Interviewer: What surface does this nanobody cover?

Designer: A largely helical, acidic patch with a terminal phenylalanine, on a winged helix-turn-helix transcriptional regulator from Eubacteriales. All structures and binding changes here are computed, and none is confirmed by measurement.

Interviewer: The target sequence is: MAEKRRRSGTCYCIQLRRAASRVTEQYDAALAPVGLTVGQYSLLAHLERLEPVSVSVLAEEMELERTTLVRTLKPVLARHWVTDAAEPGRRSRALTLTGAGRSLLEQARPLWRAAQADVEHRLGEDGVAALEALLDQLEF

The starting nanobody is: EVQLVESGGGLVQTGDSLRLSCAASGSISSVASMAWFRQAPGKQRELVARVRHDGDTGYADFAKVRFTISRDTAKQTVYLQMSSLRPEDTAVYYCAVLYRRKRYWGQGTQVTVSS

Predicted structure:
Amino acid sequence: MAEKRRRSGTCYCIQLRRAASRVTEQYDAALAPVGLTVGQYSLLAHLERLEPVSVSVLAEEMELERTTLVRTLKPVLARHWVTDAAEPGRRSRALTLTGAGRSLLEQARPLWRAAQADVEHRLGEDGVAALEALLDQLEF
Amino acid sequence: EVQLVESGGGLVQTGDSLRLSCAASGSISSVASMAWFRQAPGKQRELVARVRHDGDTGYADFAKVRFTISRDTAKQTVYLQMSSLRPEDTAVYYCAVLYRRKRYWGQGTQVTVSS
Repeated sequence: MAEKRRRSGTCYCIQLRRAASRVTEQYDAALAPVGLTVGQYSLLAHLERLEPVSVSVLAEEMELERTTLVRTLKPVLARHWVTDAAEPGRRSRALTLTGAGRSLLEQARPLWRAAQADVEHRLGEDGVAALEALLDQLEF
Repeated sequence: EVQLVESGGGLVQTGDSLRLSCAASGSISSVASMAWFRQAPGKQRELVARVRHDGDTGYADFAKVRFTISRDTAKQTVYLQMSSLRPEDTAVYYCAVLYRRKRYWGQGTQVTVSS
């Protein structure tokens, strides 16, 4: 087996985007039984830690563009998993989980953990460590 | 804007321990990721260790056993505890912060490990 197979002239950015898309699909499939995408799961999980929190602060904490977060929030607010309420004496509105949102997150968490475990199994312990190191180098 | 100031470098002997500190001046939020890199003469700058805002840490292979990264979010400071130092660890050590998709670097602090 040639060790350089699959090392074409393909752009590194495109390779990373393709891998991210594939992994996203796998997480979405794992979360499908509870009707969540991985983006929605991530939003609910961040809110659990940070609530009450503004849209701007939540976007910063999730390292997302504000517009991307607003798009993700729209269906979540419509489903009443999250509430957006003005606080007395404040200029900005605060996001919090509803009871339904908390219950959904609890149901979703083991499904998400199973997706995490699948990635860990496919890569192995050394593979996960190598991936994290490479991503750290690219991000800095 | 963020400014980083490293301290704690110096000349030590093989086997010694050394603790590096990097204080961030300016406003960063708790979401910043902080890291240490090093660059030996004629070598590329390489990651030593990083710590994310949630406390998750990562280490280069050479650092896994001998080095520990930690942060004090209230003081906006990251530390690198280095033990069992070897001559191969001789390098300029740089603090790095990733915040709001921007990278910030300190000026570096020299660590020299003699035999």

How do they meet?

Designer: Numbering sequentially along each chain, binder arginines pair with target E60, E65, D136 and E139, while binder A35, F37, A96, L98 and R103 surround target F140.

Interviewer: The first round mutates the binder with R50Y and R101W. What happens?

Designer: It scores below the start. R50 in CDR2 forms a salt bridge with target D136, as R101 in CDR3 does with target E65. Aromatic rings cannot replace those charges, a plausible cause, though the variant has no reliable pose.

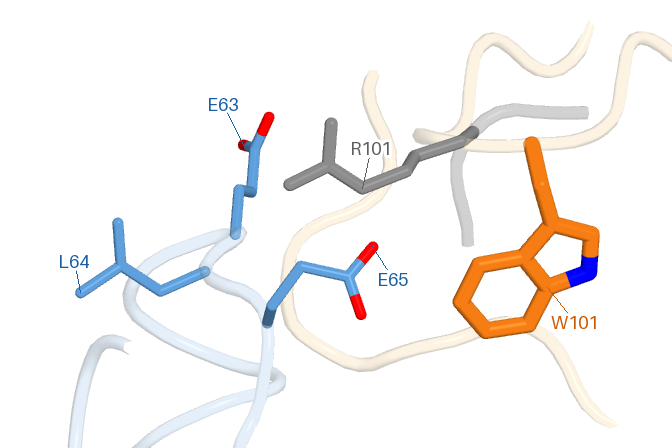
R101W overlaid on the earlier pose, with the old side chain gray, the new one orange and target E63, L64 and E65 blue. Each close-up shows one of several predicted models, with close polar atoms joined by dashes; the discussion ignores those that don't recur across predictions.

Interviewer: And R52I with R101Q?

Designer: That also comes out behind the start in the prediction. R52 pairs with target D136 and E139, so both mutations remove charges facing acids. The new contacts are uncertain.

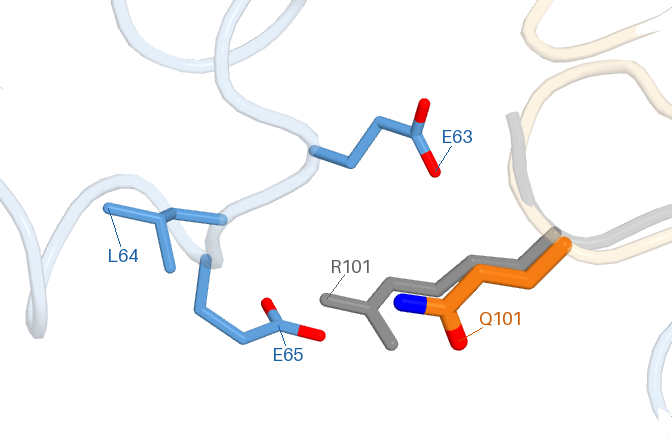
R101Q overlaid on the earlier pose, near target E63, L64 and E65.

Interviewer: What about S33R and H53S?

Designer: They score far above the start and become the running best. In CDR1, S33 only grazes target F140, whereas arginine lies against it and forms salt bridges with target E63 and E139. S53 remains peripheral, like the histidine. Elsewhere, binder S29 gains a hydrogen bond to target E60, and R101 loses its bond to the target backbone. Arginine's reach and charge probably help, but neither mutation is isolated.

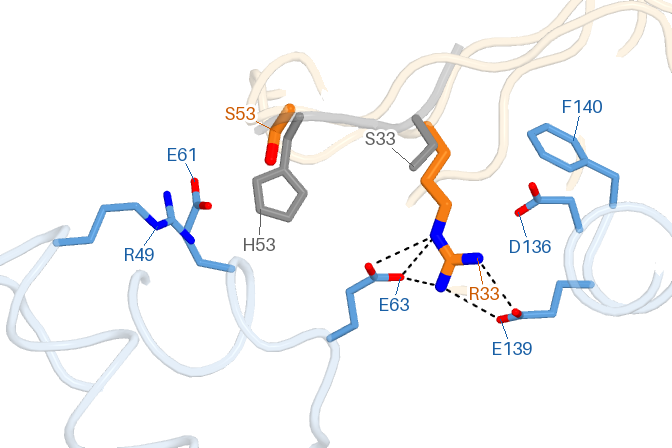
S33R and H53S with target E61, E63, E139 and F140.

Interviewer: On that design, A96M and R103K?

Designer: The pair scores below the running best. Methionine still touches target F140, while lysine keeps the hydrogen bond to its backbone but loses the packing. Binder Y99 also loses its bond to target E60, although bonds to target E61 appear. Methionine may crowd the phenylalanine's surroundings.

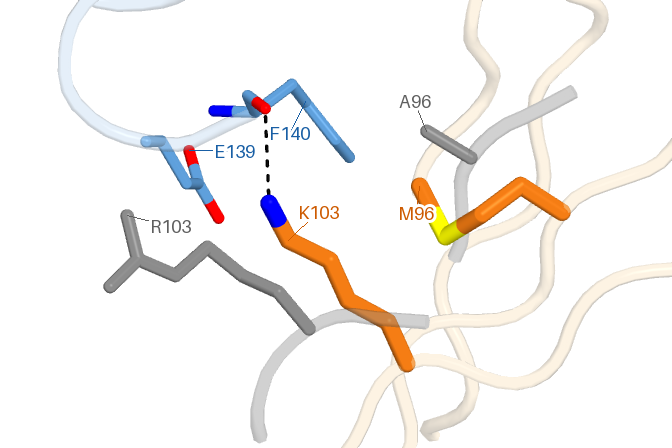
R103K and A96M beside target E139 and F140.

Interviewer: How do R50W, Y99R and R103K fare?

Designer: They fall far behind in the prediction, with no dependable pose. The mutations remove the charge pairing with target D136 and the tyrosine bonding to target E60, and either could matter.

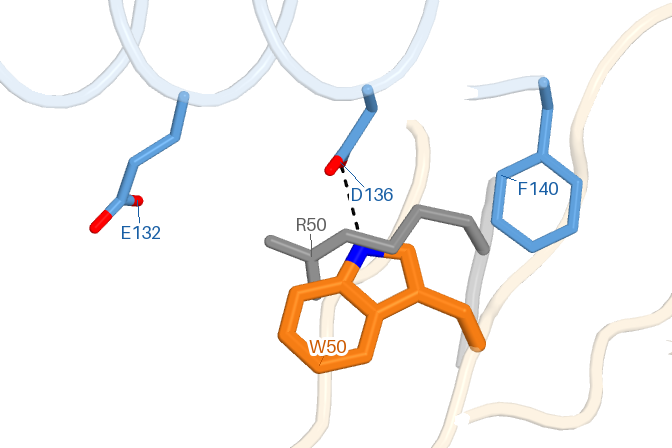
R50W with target E132, D136 and F140.

Interviewer: R101H with R103L?

Designer: This round scores far below the running best. R101 makes only faint contact here, but R103 rests against target F140 and bonds to its backbone. Leucine's side chain cannot make that bond, a possible explanation, though the new placement is unresolved.

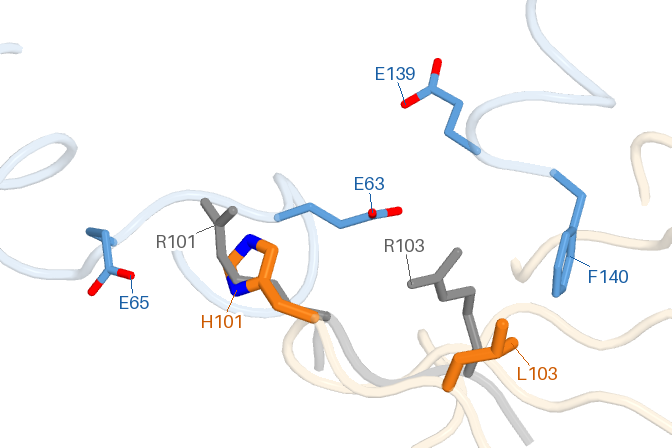
R103L and R101H with target E63, E65, E139 and F140.

Interviewer: And S29R with R103K?

Designer: They come out far ahead in the prediction, and both carry forward. Position 29 gives up its hydrogen bond to target E60 and merely brushes target S56, while K103 holds target F140 as arginine does. Nearby, binder S30 and A32 engage target E61, as V31 loses its packing and Y99 its hydrogen bond. CDR1 may be settling more favorably, since the mutated residues' own contacts don't explain the gain.

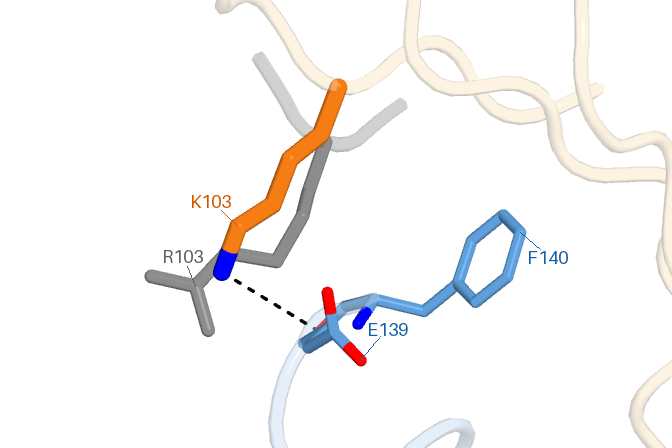
R103K beside target E139 and F140.

Interviewer: What do A96W, Y99R and K103R do?

Designer: The variant scores far below the new running best and cannot be placed confidently. A96 sits against target F140, and Y99 against target E60. Arginine at 103 fits earlier designs, so suspicion falls on tryptophan's bulk or the missing tyrosine.

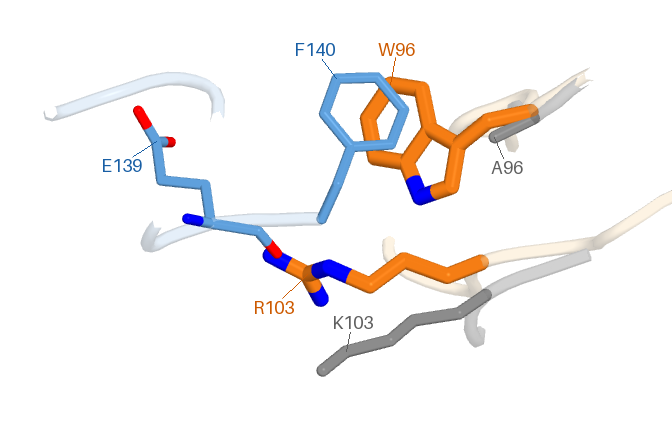
K103R and A96W overlaid on the earlier pose, near target E139 and F140.

Interviewer: V31H, A32N and R101P?

Designer: The prediction puts them far behind. Histidine turns a glancing contact into hydrogen bonds with target E61 and E63. However, N32 loses alanine's packing against those residues, proline loses the salt bridge to target E65, and binder S53 loses its hydrogen bonds. Those losses apparently outweigh the gains.

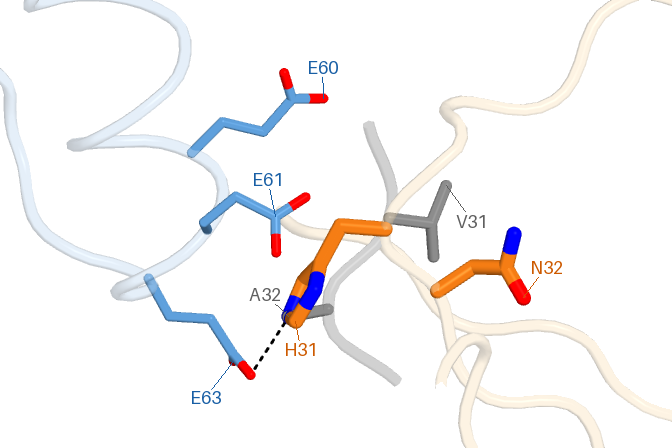
V31H and A32N with target E60, E61 and E63.

Interviewer: How about R33K and R50N?

Designer: Together they score far below the running best. R33 now bridges target E63, D136 and E139, and of those acids lysine keeps only D136. N50 trades a salt bridge to that aspartate for a hydrogen bond. Arginine's broad, charged tip seems better suited to clustered carboxylates.

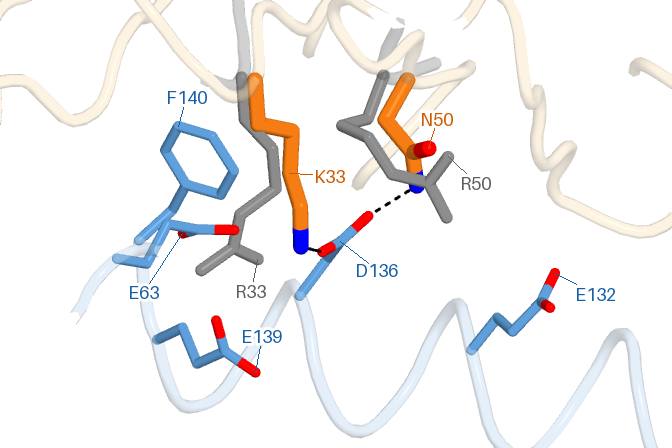
R33K and R50N with target E63, D136, E139 and F140.

Interviewer: And V31N with A35V?

Designer: They land far behind in the prediction, without a trustworthy pose. V31 hardly reaches target E61, but A35 lies against target F140, where branched valine might not fit.

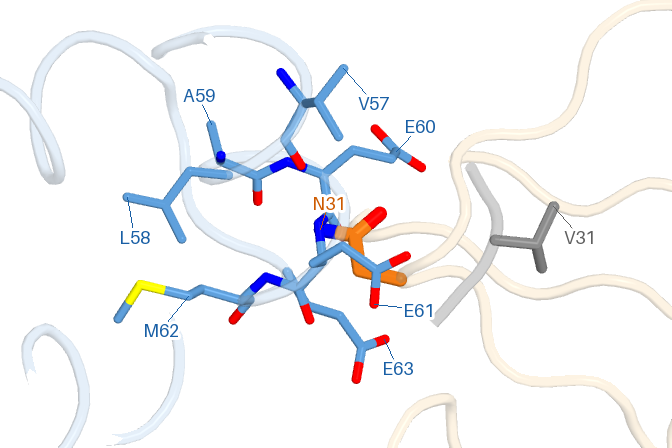
V31N overlaid on the earlier pose, near target E60, E61 and E63.

Interviewer: What follows from R33G and R100W?

Designer: That design scores far below the running best. Glycine removes the side chain spanning the target's acids, and tryptophan adds bulk where the binder backbone bonds to target E60. The lost salt bridges are a likely cause, though the new geometry is uncertain.

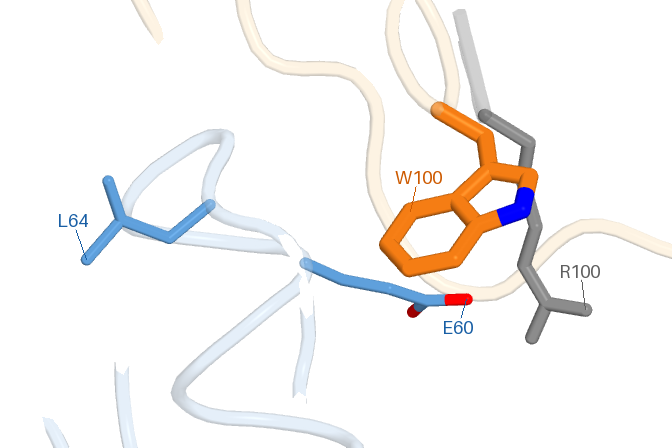
R100W near target E60 and L64.

Interviewer: S53R and D54G?

Designer: They come out far behind in the prediction. R53 gains a salt bridge to target E61 in place of serine's hydrogen bonds to target R49 and E61. Glycine loses aspartate's contact with target R49, and CDR1 packing loosens. Extra positive charge alone seems insufficient.

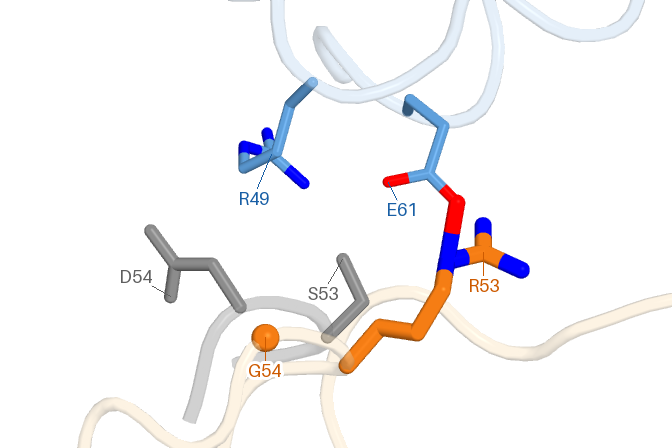
S53R and D54G with target R49 and E61.

Interviewer: What about D54L with Y99W?

Designer: This pair also scores far below the running best. Leucine keeps contact with target R49, adds a backbone hydrogen bond to it and reaches target L50. But W99 largely loses tyrosine's packing against target E60, and binder A32 and S53 lose contacts, which may cost more.

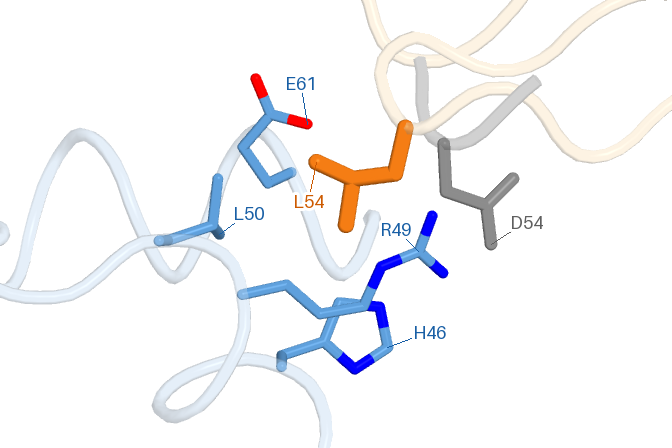
D54L with target H46, R49, L50 and E61.

Interviewer: And V31I, Y59F and R100S?

Designer: They score above the running best and are all kept. S100 retains the backbone hydrogen bond to target E60 and adds another through its hydroxyl, although binder S53 loses its bond to target R49. Positions 31 and 59 still only skim target E61 and A133, respectively. Serine is a plausible contributor, but the credit cannot be separated.

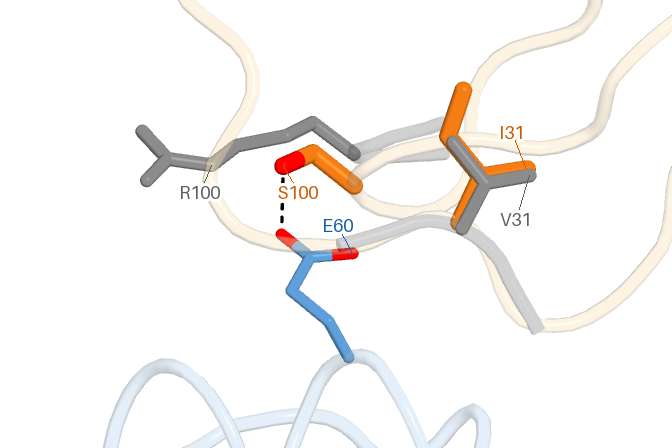
R100S and V31I near target E60.

Interviewer: F59L with A96S?

Designer: The prediction leaves them far behind. L59 loses a marginal contact with target A133, and neither S96 nor binder A35 now packs against target F140. Binder R33 also loses its bridge to target D136. A polar hydroxyl may disturb the phenylalanine's nonpolar pocket.

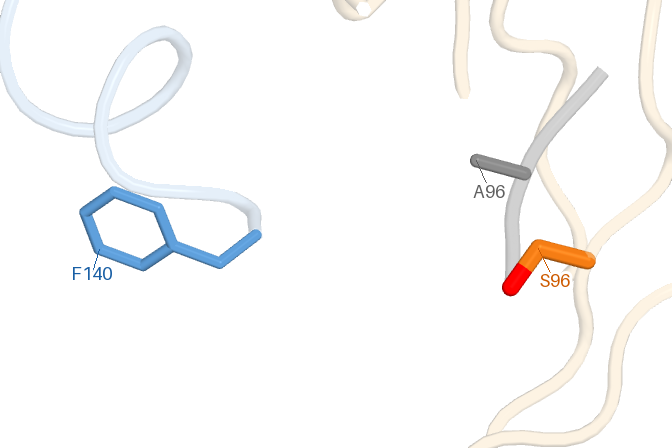
A96S beside target F140.

Interviewer: Which design is best overall?

Designer: The one carrying S29R, V31I, S33R, H53S, Y59F, R100S and R103K, which scores far above the start with a confidently modelled interface.

Its sequence is: EVQLVESGGGLVQTGDSLRLSCAASGSIRSIARMAWFRQAPGKQRELVARVRSDGDTGFADFAKVRFTISRDTAKQTVYLQMSSLRPEDTAVYYCAVLYSRKKYWGQGTQVTVSS

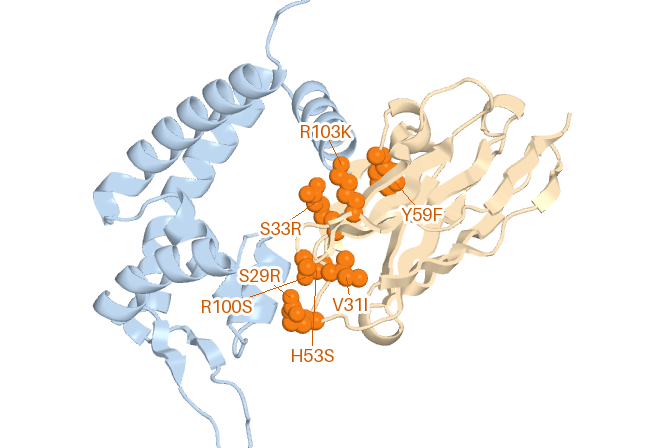
The final complex, with the target pale blue, the binder pale orange and side chains that differ from the start as orange spheres.

Interviewer: So what does this target want from a binder?

Designer: The predictions favor well-placed arginines: binder R33 among target E63, D136 and E139, R50 at target D136, R52 at target E63 and R101 at target E65. They favor a pocket for target F140, built from small binder A35 and A96 and hydrophobic F37, L98 and W105, with K103 bonding to the target backbone. Along target E60 and E61, they favor binder serines at 30, 53 and 100 for hydrogen bonds, with A32 and Y99 for packing.

The mutations come in groups, so each preference is an inference. Still, the predictions argue against stripping those arginines, putting bulky or polar groups at the pocket's alanines, or gaining a contact at its neighbors' expense.